The starting design was a 122-residue nanobody modelled against an endonuclease, with its binding loops lying across the target's strands and C-terminal helix.

Target sequence: MSGPSPTPPAWFVYLVRCRDNTLYCGIAKDLDRRLAEHNSADKGAKYTRGRRPVQLVYAEEVSSRAKATQREGRIKRMTRIQKKVLIQTGI

Starting nanobody: EVQLVESGGGLVQPGGSLTLSCAASGFTFTKYNMAWYRQAPGKKRELVAGIDVISDTIYMDSVKGRFTISRDNAKNSVYLQMNSLRAEDTAVYYCAALRIALTRSGEGYFYWGQGTLVTVSS

Predicted structure:
């Protein structure tokens, strides 16, 4: 790599909408790769495997895996309406 | 330059209908969840309806069944069809855009329009 030192990789907390209209929350360092895995034949998560294709509807960057896991837990406890508000407002 | 330009506001009688439009430019429209907010005099701005990048919608309870949000990605536009209007719907209505990935993109994460006034009065 040339130029300045790279920024440390961020973690993402994200929501995808599945084929059955349910919302799945996950975390990733490489969001594009993770989304491709969800839509692949043999990769992704158990939940999304039977619910492909999935589409990204929300993502936020966090500074560490620990923070991503904590935030993911909070989002997973949200109701569907609360997740849809998060998707529209970022709050 | 980013622009969200609302139009279609006006004076209408109770029970009437209006269609609000929001024309967007200066950003990648298909990367943004779109919404309508409103602000009545002396109140906080509140989410009225939202439509995400895959056209899934949300409505506040008081407008469900009366209001319909839609988007046209080919025209970079968002609409709010408002039917059965009530005096309580009187407010300035704002179009808003939230980027689906809140990262270090060169595009902003949240944009507001300037608003269009809707007055529901006899």
């Amino acid at each position: 790599m040339s130029g300045p030192s790279p920024t440390p990789p961020a973690w993402f907390v994200y929501l995808v909408r599945c084929r059955d209209n349910t919302l799945y929350c996950g975390i990733a360092k490489d969001l594009d790769r993770r989304l491709a895995e969800h839509n692949s034949a043999d990769k992704g998560a158990k939940y999304t495997r039977g619910r492909r294709p999935v589409q990204l509807v929300y993502a936020e960057e966090v500074s560490s895996r620990a923070k991503a896991t904590q935030r993911e837990g909070r989002i997973k406890r949200m109701t569907r309406i609360q997740k849809k508000v998060l998707i529209q407002t970022g709050i | 330059e980013v622009q969200l330009v609302e139009s279609g506001g006006g004076l209408v009688q109770p029970g009437g209908s209006l269609t609000l439009s929001c024309a967007a430019s200066g950003f990648t429209f298909t990367k943004y969840n779109m919404a309508w907010y409103r602000q009545a005099p002396g109140k906080k701005r509140e989410l009225v309806a939202g439509i995400d990048v895959i056209s899934d919608t949300i409505y506040m309870d008081s407008v469900k069944g009366r209001f319909t949000i839609s988007r046209d990605n080919a025209k970079n536009s968002v609409y709010l069809q408002m039917n059965s209007l009530r005096a309580e719907d009187t407010a300035v209505y704002y179009c808003a855009a939230l980027r689906i990935a809140l990262t270090r993109s060169g595009e902003g994460y949240f944009y507001w329009g300037q608003g269009t006034l809707v007055t529901v009065s006899s």

All structures were computed, and the effect of each change was inferred from those predictions rather than measured. Numbering is sequential along each chain, not by an antibody scheme.

In CDR1, Asn33 hydrogen-bonded to the backbone of target Val57 and Ile87. CDR2 covered target Arg17, Gln55, Val57, Lys84 and Val85, its Asp56 forming a salt bridge with that lysine. In CDR3, Leu98 rested on target Gln88 and Thr89, while Ile100 paired its backbone with that of target Ala59.

The first candidate, Asp52Asn, altered a CDR2 residue that only grazed target Val57, Ile87 and Gln88. It was predicted to be severely damaging. No reliable binding arrangement emerged. Asparagine keeps the shape of aspartate, so the lost negative charge probably mattered more than those light contacts suggested.

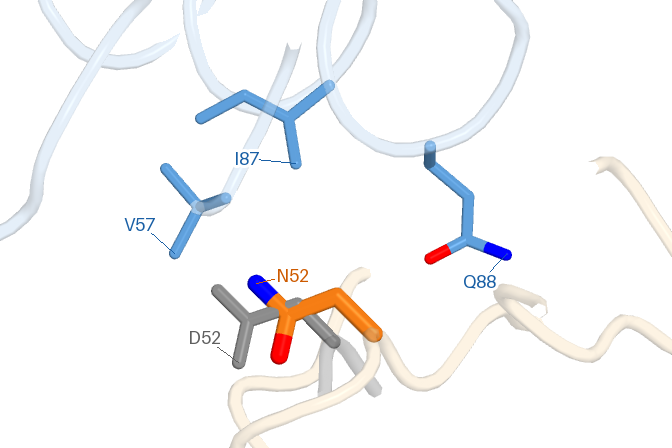
Asp52Asn, with the old side chain gray, the new one orange, and target Val57, Ile87 and Gln88 blue. Dashes in these pictures mark polar contacts in a single prediction; the text goes by what most predictions agree on, which may be fewer bonds.

Ile54Trp replaced a CDR2 side chain lying against target Arg17, Gln55 and Val57. The calculation disfavored it. The nanobody could not be placed with confidence, perhaps because the indole was too bulky for this patch.

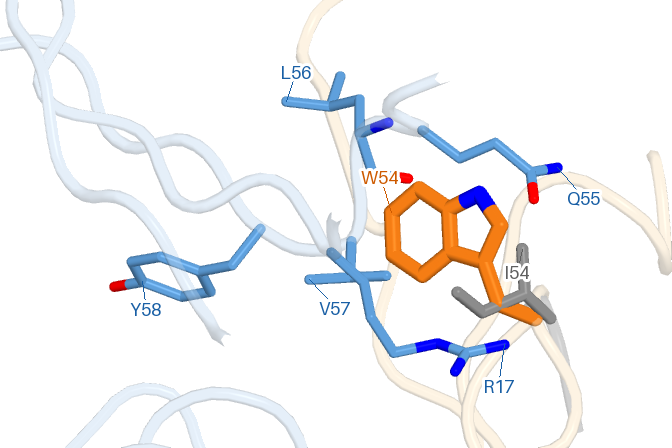
Ile54Trp laid onto the earlier pose, beside target Arg17, Gln55 and Val57.

Ile54Val + Ile100Val changed that same residue along with the CDR3 isoleucine touching target Leu56, Val57 and Ala59. The pair was predicted to be advantageous and became the running best. Val54 kept only the contact with target Gln55, whereas Val100 preserved both its packing and its backbone bond. Smaller β-branched side chains may have fitted more easily, though neither change can be credited alone.

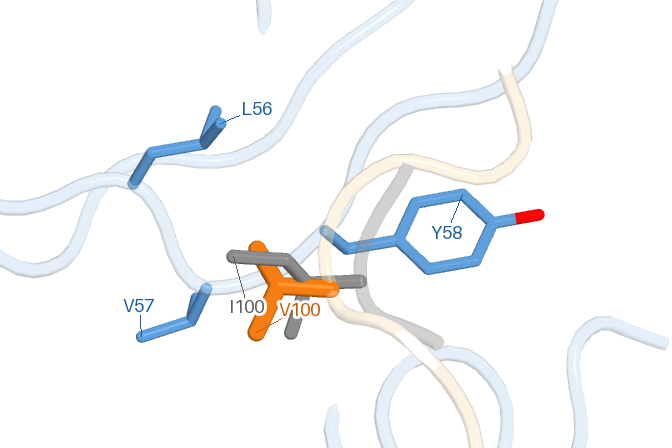
Ile100Val beside target Leu56, Val57 and Tyr58.

With both valines carried forward, Val53Leu lengthened a CDR2 side chain seated on target Val57. This was strongly disfavored by the calculation. The model found no dependable placement, suggesting that the site had little room for a longer, differently branched residue.

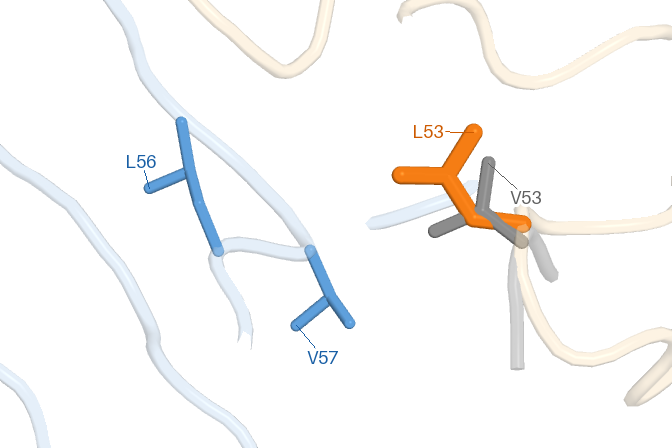
Val53Leu next to target Leu56 and Val57.

Met34Val + Ile58Glu involved a CDR1 methionine that brushed target Gln88 and a CDR2 isoleucine covering target Lys84 and Val85. The predicted damage was large, and the complex became uncertain. Glutamate may have spoiled a hydrophobic contact despite the nearby lysine, or valine may have disturbed the support beneath CDR1.

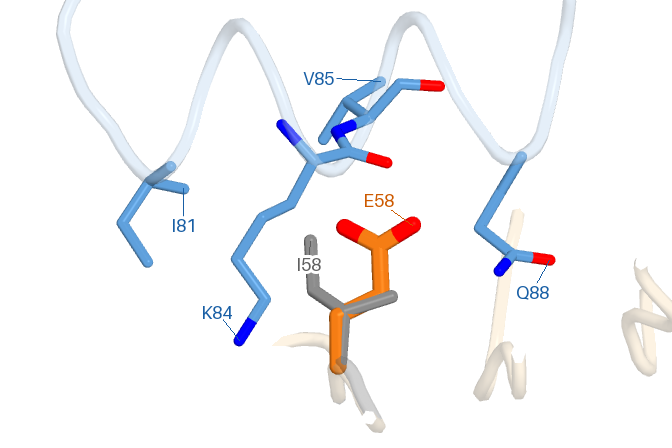
Ile58Glu superimposed on the earlier pose, with target Ile81, Lys84, Val85 and Gln88.

Tyr109Asn exchanged a CDR3 residue that had no persistent contact with the target. The calculation strongly favored it, making it the running best. Asn109 made no lasting contact either, but its loop engaged differently: Val100 gained packing on target Tyr58, and Leu102 gained packing on target Glu60 and a backbone hydrogen bond to Glu61. Meanwhile, binder Thr103 left target Phe12. The benefit was probably indirect, with the replacement letting CDR3 settle along the target strand.

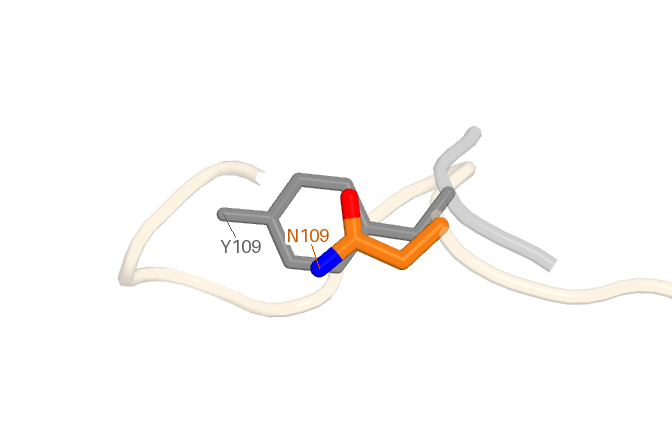
Tyr109Asn, with no target residue near enough to draw.

On this background, Lys31Arg swapped one basic residue for another at a CDR1 position without a regular target partner. It was predicted to be tolerated, leaving the running best in place. Arginine found no partner either, which likely explains the indifference.

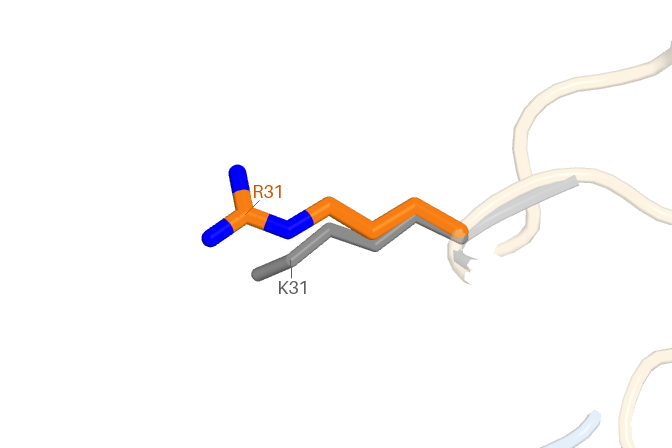
Lys31Arg, with no target residue close by.

Ser55Asp added a charge in CDR2, where serine had no stable hold on the target. The prediction was essentially unchanged. Aspartate also stayed free, apparently contributing little to the interface.

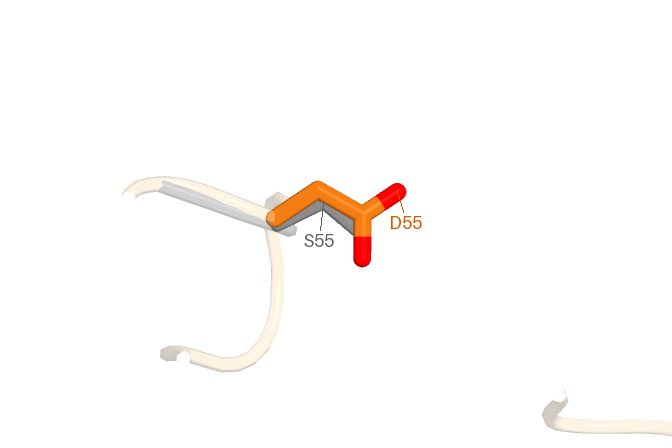
Ser55Asp, with no target residue within drawing range.

Leu102Lys altered the CDR3 residue that lay on target Tyr58 and Glu60 and paired with the backbone of Ala59 and Glu61. The calculation had no real preference, so leucine stayed. Lysine retained those contacts, reached target Gly90, and hydrogen-bonded to that residue's backbone and to Tyr58. Such bonds may merely have repaid the cost of displacing water.

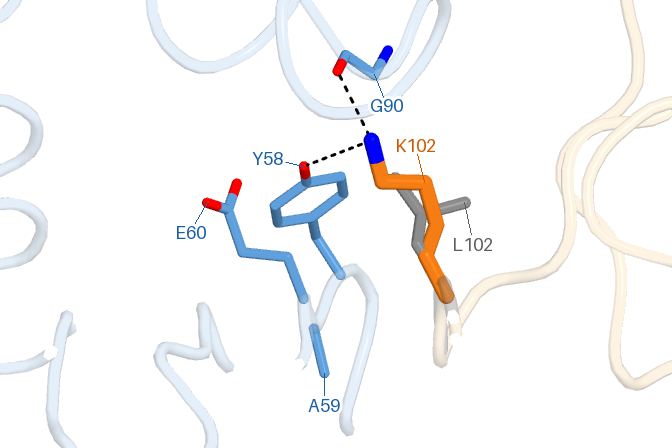
Leu102Lys among target Tyr58, Ala59, Glu60 and Gly90.

Ile51Trp + Asp56Lys changed two CDR2 residues. The isoleucine scarcely met target Gln88, while the aspartate now formed salt bridges with target Arg17 and Lys84 and a hydrogen bond with Asn21. This candidate was predicted to be highly damaging. It gave no convincing complex. Placing a positive charge between two basic residues is a plausible cause, although the bulky tryptophan could also have distorted the loop.

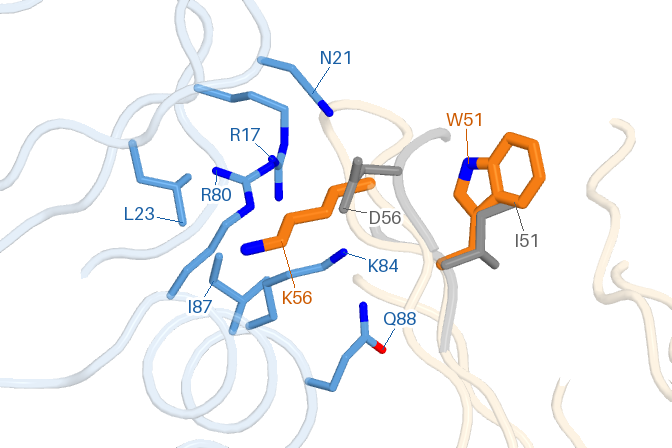
Ile51Trp + Asp56Lys laid onto the earlier pose, with target residues including Arg17, Asn21, Lys84 and Gln88.

In Gly50Asp + Val54Thr, also in CDR2, the glycine had skimmed target Gln88 and the valine had leaned on target Arg17 and Gln55. The calculation heavily disfavored the pair. The nanobody adopted a different pose, with Asp50 hydrogen-bonded to target Ser63 and salt-bridged to Lys67, and Thr54 against target Arg74. Possibly the original site could not accommodate a side chain in place of glycine, or the added polarity.

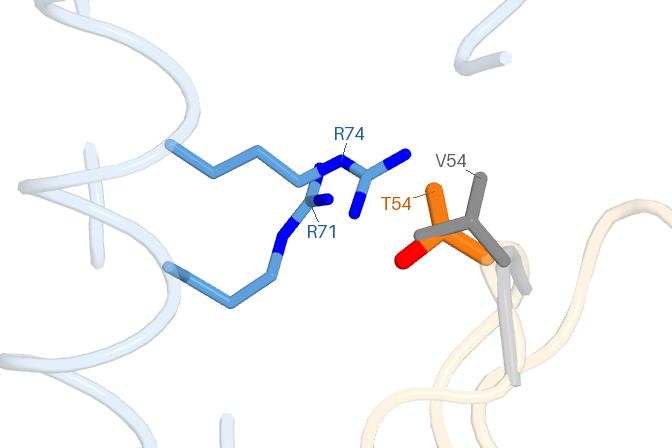
Val54Thr near target Arg71 and Arg74, with the old binder laid onto the new pose.

Leu102Lys + Gly106Asp combined the lysine over target Tyr58 and Glu60 with a change at a CDR3 glycine lacking consistent contacts. Together they were predicted to be neutral, and neither was kept. Lys102 maintained the packing and strand pairing and bonded to the backbone of target Gly90, while Asp106 remained unengaged. The essential interactions had apparently survived.

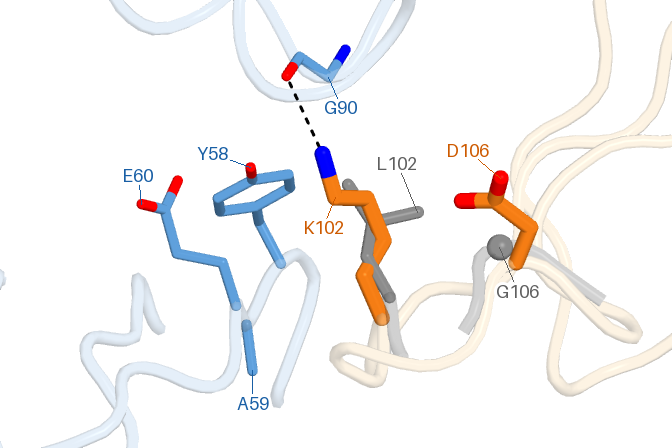
Leu102Lys + Gly106Asp with target Tyr58, Ala59, Glu60 and Gly90.

Ile58Phe + Leu98Trp put aromatic rings on the target helix, where the isoleucine touched Lys84 and Val85 and the leucine touched Gln88 and Thr89. The result was strongly disfavored by the calculation. Phe58 held only target Val85, and binder Asp56 lost its hydrogen bond to target Asn21. Trp98 added packing and a backbone-directed hydrogen bond at target Ile87, while binder Val54 and Leu102 reached target Val57 and Gly90, respectively. Despite these additions, one or both rings may have pushed CDR2 out of its preferred seat.

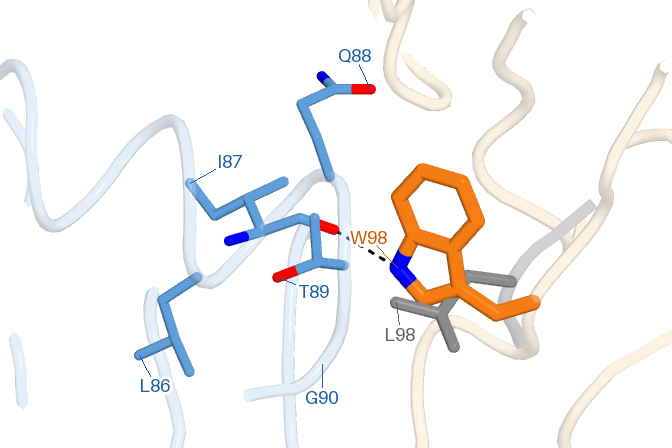
Leu98Trp against target Ile87, Gln88 and Thr89.

Thr57Tyr + Leu102Tyr altered a CDR2 residue whose backbone bonded to target Lys84, plus the leucine on target Tyr58 and Glu60. Severe damage was predicted. Yet both tyrosines kept the earlier interactions, and Tyr102 added packing and a hydrogen bond at target Gly90. The contacts do not explain this result.

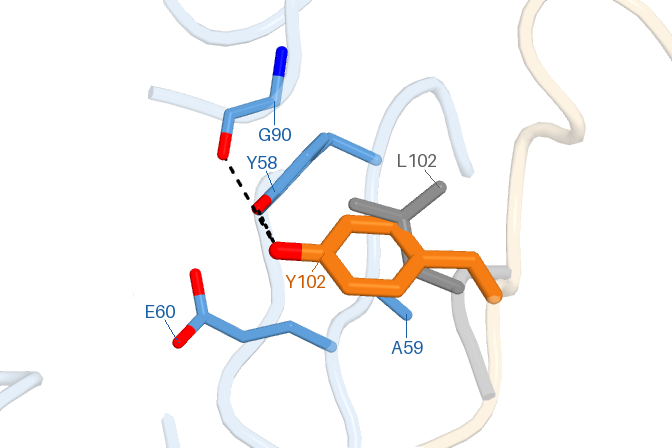
Leu102Tyr beside target Tyr58, Ala59, Glu60 and Gly90.

Arg104Pro replaced a CDR3 arginine that lay against target Glu61 and Val62, holding the glutamate through a salt bridge and a backbone hydrogen bond. It was predicted to be tolerated, without displacing the running best. Proline kept only the packing on target Glu61, and binder Leu102 lost its contact with target Glu60 and its backbone bond to Glu61. This end of the strand pairing therefore seemed dispensable.

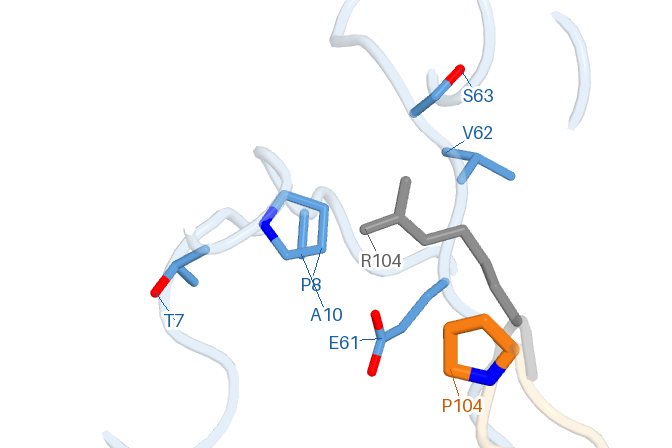
Arg104Pro near target Glu61, Val62 and Ser63.

Leu98Lys introduced a charge where CDR3 met target Gln88 and Thr89. In the calculation it came out about level, and leucine was retained. Lysine preserved both contacts and hydrogen-bonded to the backbone of target Ile87, its aliphatic stem presumably standing in for leucine.

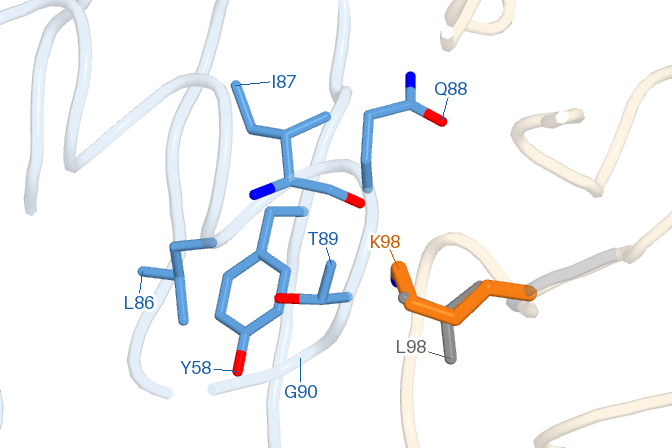
Leu98Lys alongside target Ile87, Gln88 and Thr89.

Asn33Ile replaced the CDR1 amide that bridged the backbones of target Val57 and Ile87. It was predicted to be very damaging. No trustworthy pose remained. An isoleucine side chain cannot form those hydrogen bonds, which probably anchored the nanobody to strand and helix at once.

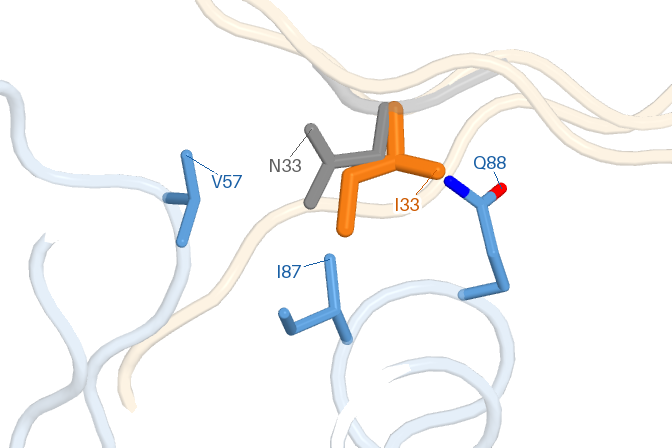
Asn33Ile superimposed on the earlier pose, with target Val57, Ile87 and Gln88.

Ile58Leu + Leu98Thr revisited the residues facing target Lys84 and Val85, and Gln88 and Thr89, respectively. The calculation neither favored nor disfavored the pair, and it was not carried forward. Leu58 kept both contacts. Thr98 lost target Thr89 but touched Gln88 and bonded to its backbone, and binder Leu102 reached target Gly90. The helix seemed to accept these modest side chains more readily than the aromatic pair.

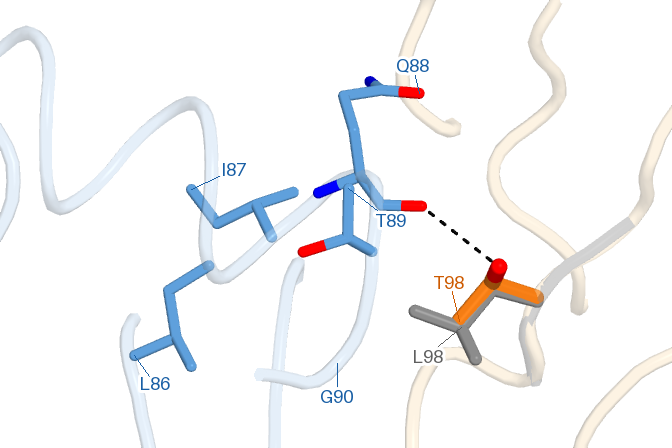
Leu98Thr beside target Ile87, Gln88 and Thr89.

The best design overall carried Ile54Val + Ile100Val + Tyr109Asn. It was strongly favored over the start by the calculation, and its interface was predicted with confidence.

Final nanobody: EVQLVESGGGLVQPGGSLTLSCAASGFTFTKYNMAWYRQAPGKKRELVAGIDVVSDTIYMDSVKGRFTISRDNAKNSVYLQMNSLRAEDTAVYYCAALRVALTRSGEGNFYWGQGTLVTVSS

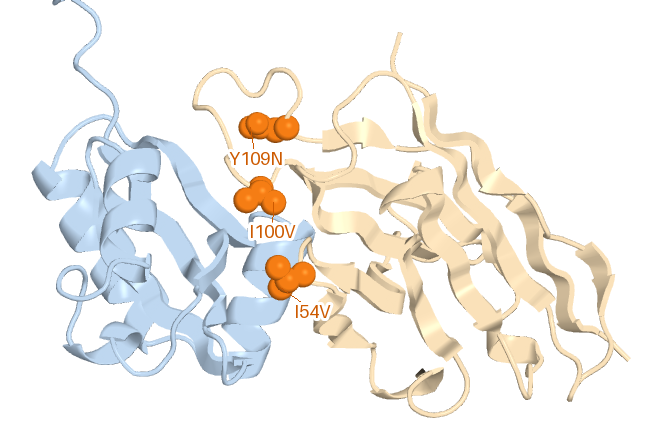
The final complex, with the target pale blue, the binder pale orange and the side chains that differ from the start as orange spheres.

For this target, the predictions favor a binder that spans strand and helix with compact side chains. On the binder, they favor Asn33 for its hydrogen bonds to the target backbone, and aspartates at 52 and 56, both of which paired with target Arg17 in the final model, the latter also with Lys84. Valines suit positions 53, 54 and 100, and a medium aliphatic residue suits 58. CDR3 is best laid along the target strand around Ala59, an arrangement apparently helped by asparagine rather than tyrosine at binder position 109.

Binder positions 31, 55, 98, 102, 104 and 106 allowed some variation, including new charges, without predicted gain. The predictions argue against removing the amide at 33 or the charge at 52, and against enlarging 53 or 54. From paired changes only, they also caution against a charge at 50 or 58, a reversed charge at 56, and aromatic residues at 51, 57, 58, 98 or 102, even where these add contacts.